Substitutions in a nanobody designed against a Pseudovibrio homeodomain-like protein

The target, a homeodomain-like domain-containing protein from Pseudovibrio (possibly one domain of it): MTIFPTDQTILVRTRQGMSFNRIAQIYGVSKCHVAAIYSAAKGLPAAFPAPKREERQRAKCPIFFEMPLEAQDIVLEVKMNNGTSLDAIFRANNNSPTATSSRRQLFYNLADKLGWSVPTIATNTQYSEQCVRTAIKEHCKANNLPQPASYRTRTREVNHAL

The starting nanobody, numbered sequentially rather than by an antibody scheme: QVQLVESGGGLVQAGGSLRLSCAASGSISSIYVMGWYRQAPGKQRELVAAIFSRGRTNYADSVKGRFTLSRDNAKNTVYLQMNSLKPEDTAVYYCNVVGLDEYWGQGTQVTVSS

Here is the predicted structure of the unmutated complex.
């Protein structure tokens, strides 16, 4: 096969609407390289299927698709339990009761089921550490649950160890 | 769009078995969870069993050891094998798929007589 898999994947991402800059970051290539692939394919018959709905959502909400696999399963479990969209969970300015409770459940489950620390949860979900701590506290209070062991590890202790 | 069709419900005596099927038509995302909820009259809907696209399964405590969830990827179908059925298992069983979107089946009645 003479077609390079990376260039083919890059072309698919451009047709899915992912920015050239983001593609360059993900695949370790220059923005100019991405633009060259896009331009070279312009006007040719589509050798690839139209972007699937999943690939368009991946471009719009990369947080979920870039999470570790076990964390993705927890997000899906939260969505299943609450009927919540990925956008509602990961859009910080969505303060609906369903979105808020879903985020709280997600952060609690990441701490409880995966043993993630507050800083790790914050980094992987792109919420502040304070937001994460508050969400876990409120979830425990609302559901009469003990705080997870990883939540009890104080941030000051973690900060000094790093 | 995805349509979910349940089958296999019915009336069975306590201690008996049933096998529920849920066939998905249409395109499901590569990352999903698929499973079964049940709702008895006057009660909240509860998760019974779920299987993730990567193969992990979850079961409600009340059904562990009695119910087995399996999947046929070629047919986009999940099966719930229900053994040692009890009257408290009586409910409408709903198939559910969650990925980017959420889809529900119409429900199938399971009735367990004493």

The site was largely helical. It offered a hydrophobic patch (F64, F65, L76, M80), bordered by the acidic D73 and E77 and by a polar stretch containing R53, E54 and Q57. All structures and outcomes here came from computational prediction, not from the bench. Each mutant was built on and compared with the best design so far, called the reference.

The first mutant was V98I in CDR3, where valine had rested against the target's K79 and M80. The predicted effect on binding was negative. No reliable binding mode emerged, so the cause was uncertain, but the extra carbon on a rigid, beta-branched side chain may have fitted poorly there.

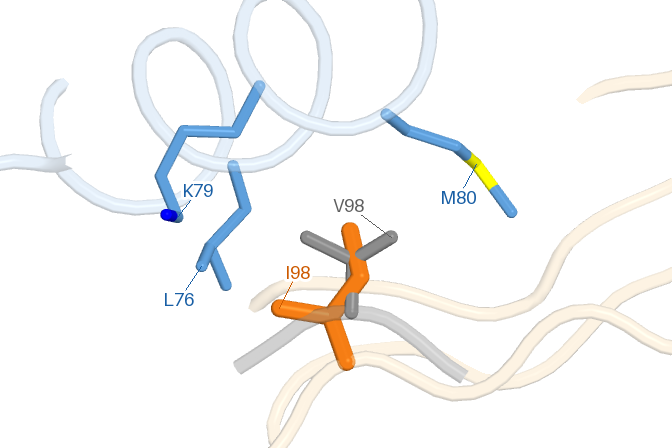
V98I beside target L76, K79 and M80, with the old side chain gray, the new one orange and target residues blue. Each close-up shows one of several predicted models, with close polar atoms joined by dashes; the discussion ignores those that don't recur across predictions.

D101F replaced a CDR3 aspartate that had formed a salt bridge with the target's R53. With this substitution, the modeled association seemed to deteriorate. The nanobody could not be placed with confidence. Phenylalanine necessarily gave up the charge pairing, and in this background it apparently gained too little in return.

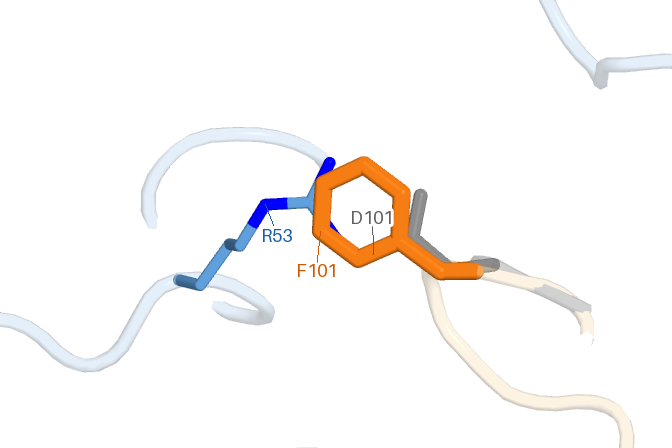
D101F beside target R53.

S29R/I31V/V33W altered CDR1. S29 had only grazed the target's E54, while I31 had leaned on its F64, F65 and L76, and V33 on its L76 and M80. In the model, the combination appeared to impair binding and left the pose uncertain. Tryptophan might have been too bulky for the space by L76 and M80, though the other substitutions could also have been responsible.

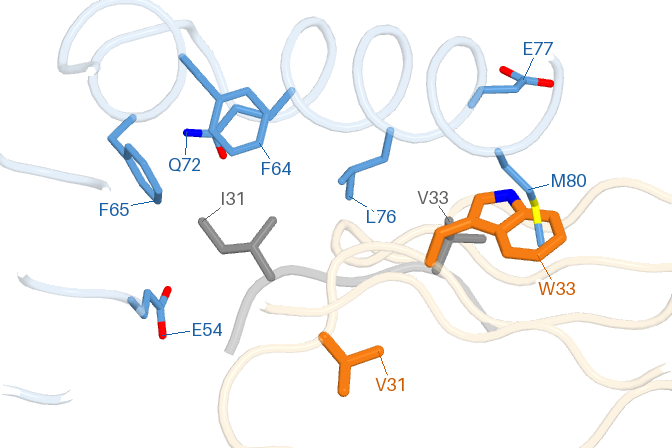
I31V and V33W near target F64, F65, L76 and M80.

G99S changed a CDR3 glycine whose backbone had hydrogen-bonded to the target's K79. Under this substitution, predicted binding was worse, with no dependable pose. Serine keeps the same backbone groups, so the loop may have needed glycine's small size or its access to unusual backbone angles.

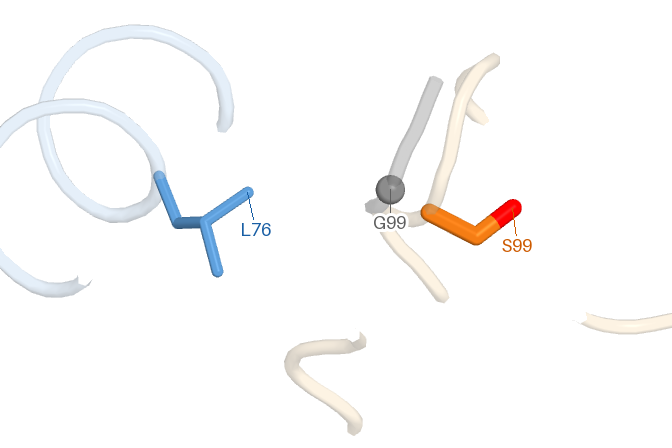
G99S near target L76.

S29W/Y32D/G99E combined a substitution at that glycine with two in CDR1, where S29 and Y32 had lightly brushed the target's E54 and L76, respectively. The computed effect was strongly negative, and the complex was again poorly defined. Losing the glycine and bringing acidic groups near a hydrophobic patch were both plausible causes, but they could not be separated.

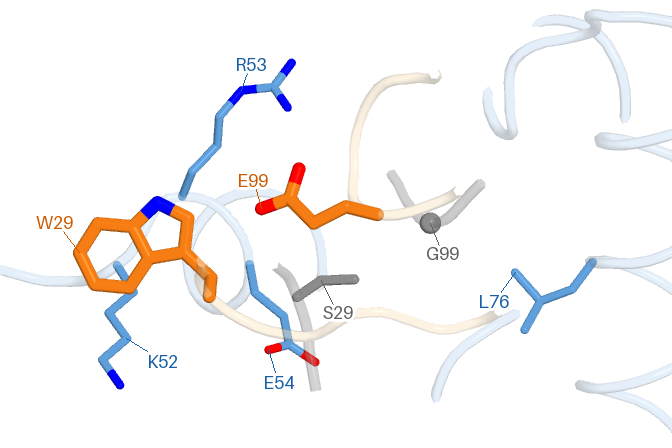
S29W and G99E with target K52, R53, E54 and L76.

N58T/L100V/D101F spanned CDR2 and CDR3. N58 had hydrogen-bonded to the target's E77, L100 had lain against its R53, E54, Q57 and F65, and D101 had paired with its R53. With these substitutions, the predicted association improved greatly, and the mutant became the reference. The pose shifted, setting V100 against the target's E54, Q57, R58 and F65, and F101 against its R53, E54 and Q57. T58 merely grazed target M80. The binder's S29 gained a hydrogen bond to E54, while I31 left the target's F64 and F65, and Y37 lost its hydrogen bond to the M80 backbone.

Long polar side chains have aliphatic stems on which a ring can pack, and the smaller V100 may have let F101 reach them. Since D101F had hurt alone, its value evidently depended on its companions, and no single substitution could take the credit.

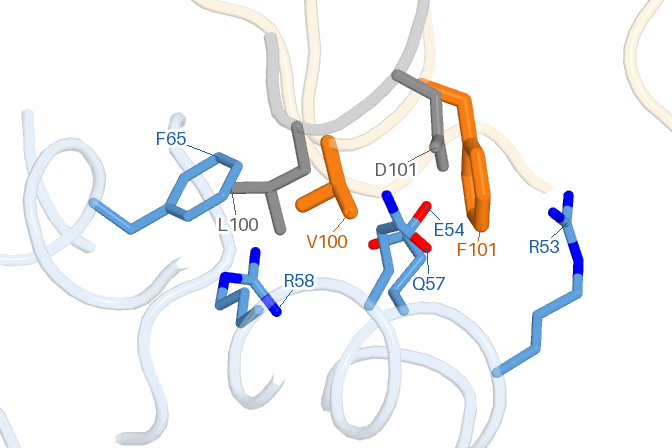
L100V and D101F among target R53, E54, Q57, R58 and F65.

V33A trimmed the CDR1 valine that had touched the target's L76 and M80. As modeled, it appeared to enhance binding, and it was carried into the new reference. Alanine touched only M80, and the pose shifted again. The binder's Y32 settled on target L76, Y37 regained its bond to the M80 backbone, and L47 reached target N81, while CDR1 gave up contacts with the target's R15 and Q16. A smaller side chain probably let the neighbors seat better, which was also consistent with the poor showing of the V33W mutant.

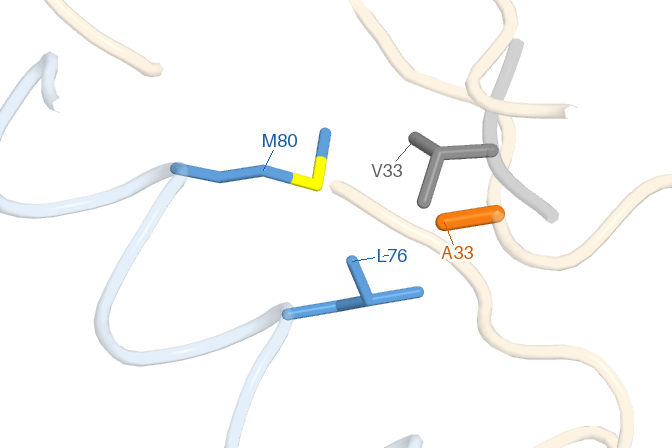
V33A beside target L76 and M80.

R56G removed a CDR2 arginine that had made a salt bridge with the target's E77. Under this substitution, computed binding was essentially unaffected, and the reference kept R56. Glycine made no lasting contact, but the binder's I31 and M34 picked up target F4, and the backbone of its R54 hydrogen-bonded to D73. Either these gains compensated or the salt bridge had contributed little.

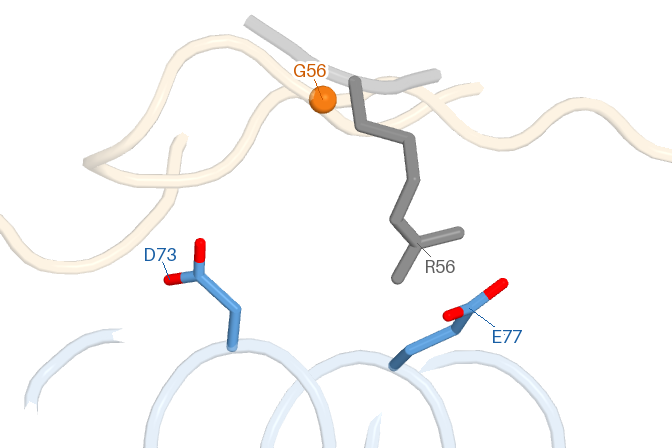
R56G with target D73 and E77.

R54H changed another CDR2 arginine, which had stretched along the target's L69, E70 and D73. The effect on predicted binding was strongly negative. Histidine hydrogen-bonded to D73 but lost that packing. The pose moved, the binder's F52 and S53 both lost hold of D73, and S29 traded target E54 for E55. Arginine's reach and positive charge probably suited this acidic edge better than a short, mostly neutral ring, and helped position the rest of the loop.

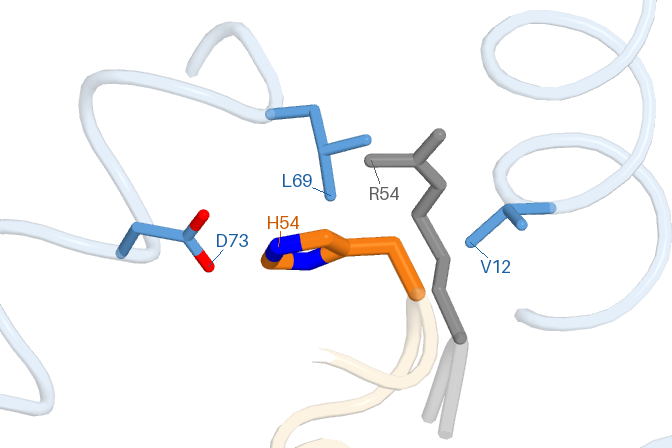
R54H with target V12, L69 and D73.

I31L/F52I/R56H involved CDR1 and CDR2. I31 no longer had a stable contact, F52 had covered the target's D73, L76 and E77, and R56 had paired with its E77. With this combination, the modeled association deteriorated sharply, and no trustworthy pose was found. Because R56 had been dispensable on its own, the lost aromatic ring was the leading suspect, although it was not tested in isolation.

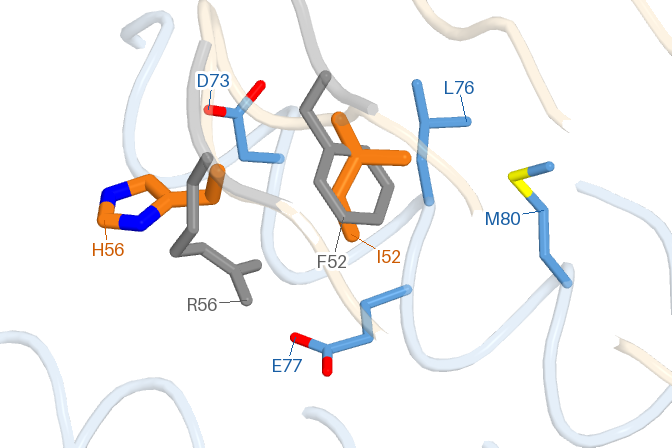
F52I and R56H near target D73, L76, E77 and M80.

F52S/V100D/F101D changed that same ring together with the CDR3 pair that had packed on the target's R53, E54, Q57, R58 and F65. In the prediction, it appeared to impair binding severely. The nanobody took a different pose, in which S52 held no steady contact, D100 skimmed the target's K60 and F65, and D101 lay against K60. Stripping hydrophobic surface from both loops likely removed the main anchors, and the target's nearby basic residues did not make aspartates an adequate replacement.

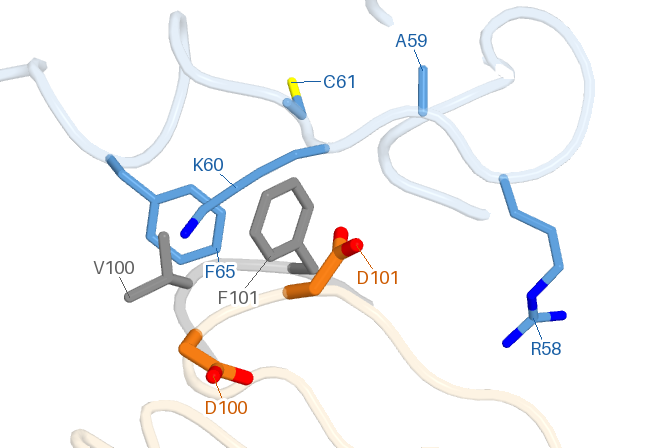
V100D and F101D with target R58, K60 and F65.

V98L revisited the CDR3 valine, which by then touched only the target's M80. Under this substitution, expected binding was about the same, so valine stayed. Leucine also packed on M80, while the pose shifted and the binder's R54 lost its packing on target D73. Leucine branches farther from the backbone than isoleucine, which might explain the contrast with V98I, but the two were made in different backgrounds.

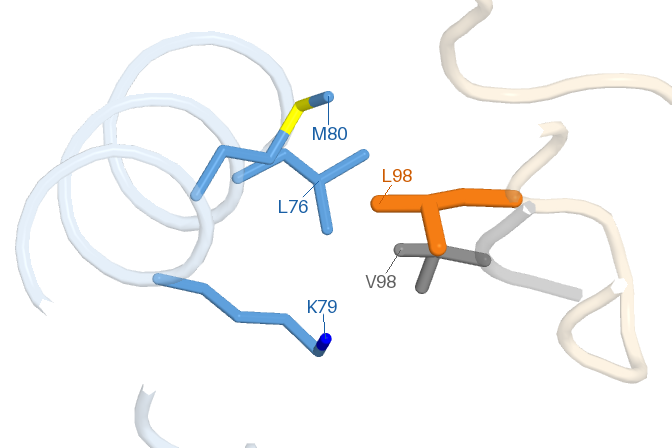
V98L beside target L76, K79 and M80.

In F52I/S53Q/F101P, the original F52 had spanned the target's D73, L76 and E77, S53 had hydrogen-bonded to its D73, and F101 had rested on its R53, E54 and Q57. The modeled effect was strongly negative. In a shifted pose, I52 kept L76 and E77 but missed D73, and P101 made no persistent contact. Q53 hydrogen-bonded to the target's Q72 and D73 and touched L76, and the binder's R54 swapped its packing on E70 and D73 for a salt bridge to D73. These polar gains apparently could not offset the missing rings, and proline may also have distorted CDR3.

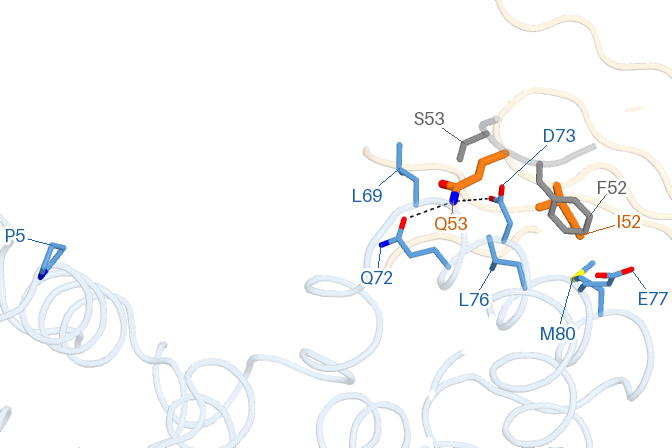
F52I and S53Q with target Q72, D73, L76 and E77.

F52Y added a hydroxyl to the ring lying across the target's D73, L76 and E77. With this substitution, the predicted association seemed to hold, and the reference retained phenylalanine. Tyrosine covered the same residues. The pose shifted, the binder's R54 gained a backbone hydrogen bond to D73, and T58 lost a hydrogen bond it had by then formed with E77. Together with the isoleucine and serine mutants, this suggested that the flat aromatic face was what mattered.

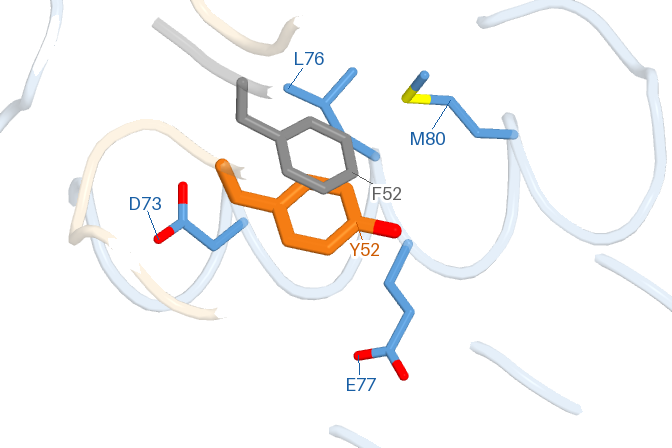
F52Y against target D73, L76, E77 and M80.

S53I/R56K/T58L altered CDR2, where S53 had hydrogen-bonded to the target's D73, R56 had formed a salt bridge with its E77, and T58 had both touched and hydrogen-bonded to E77. As modeled, the combination appeared to impair binding and was not kept. K56 preserved the salt bridge and L58 still touched E77, but I53 found no steady partner. The pose shifted, and the binder's R54 again exchanged packing for a salt bridge to D73. Replacing hydroxyls with hydrocarbon beside target carboxylates was the likely cost, though the share of each substitution was unknown.

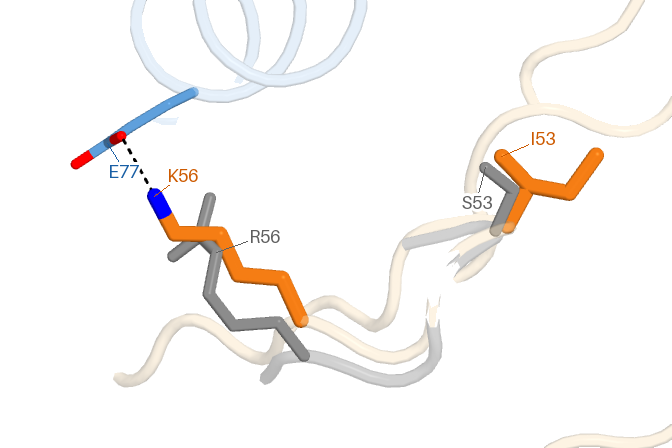
S53I and R56K with target E77.

The best design overall was V33A/N58T/L100V/D101F, which had a confidently modeled interface and far better predicted binding than the start: QVQLVESGGGLVQAGGSLRLSCAASGSISSIYAMGWYRQAPGKQRELVAAIFSRGRTTYADSVKGRFTLSRDNAKNTVYLQMNSLKPEDTAVYYCNVVGVFEYWGQGTQVTVSS

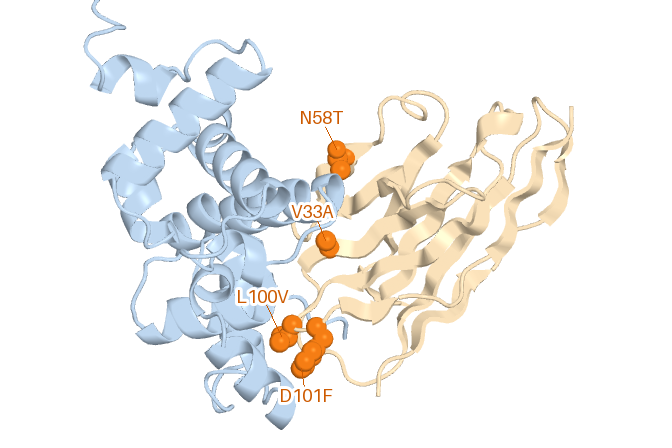
The final complex, with the target pale blue, the binder pale orange and the side chains that differ from the start as orange spheres.

The predictions favored a snug hydrophobic seat for the target's M80, formed by the binder's A33, Y37, L47, A50 and V98. A small side chain suited position 33, with Y32 beside it covering the target's F64, F65, Q72 and L76. In CDR3 they favored glycine at 99, followed by V100 and F101 against the target's R53 to R58 stretch, a pair that helped when introduced together with T58.

Along the target's D73 and E77, they favored phenylalanine or tyrosine at binder position 52, arginine at 54 and, more tentatively, hydrogen-bonding side chains at 53 and 58. Position 56 tolerated glycine, and 98 tolerated leucine. They argued against bulk at 33, a side chain at 99, histidine at 54, and trading the packing at 52, 100 and 101 for polar or charged groups, although several of those warnings rested on combined substitutions.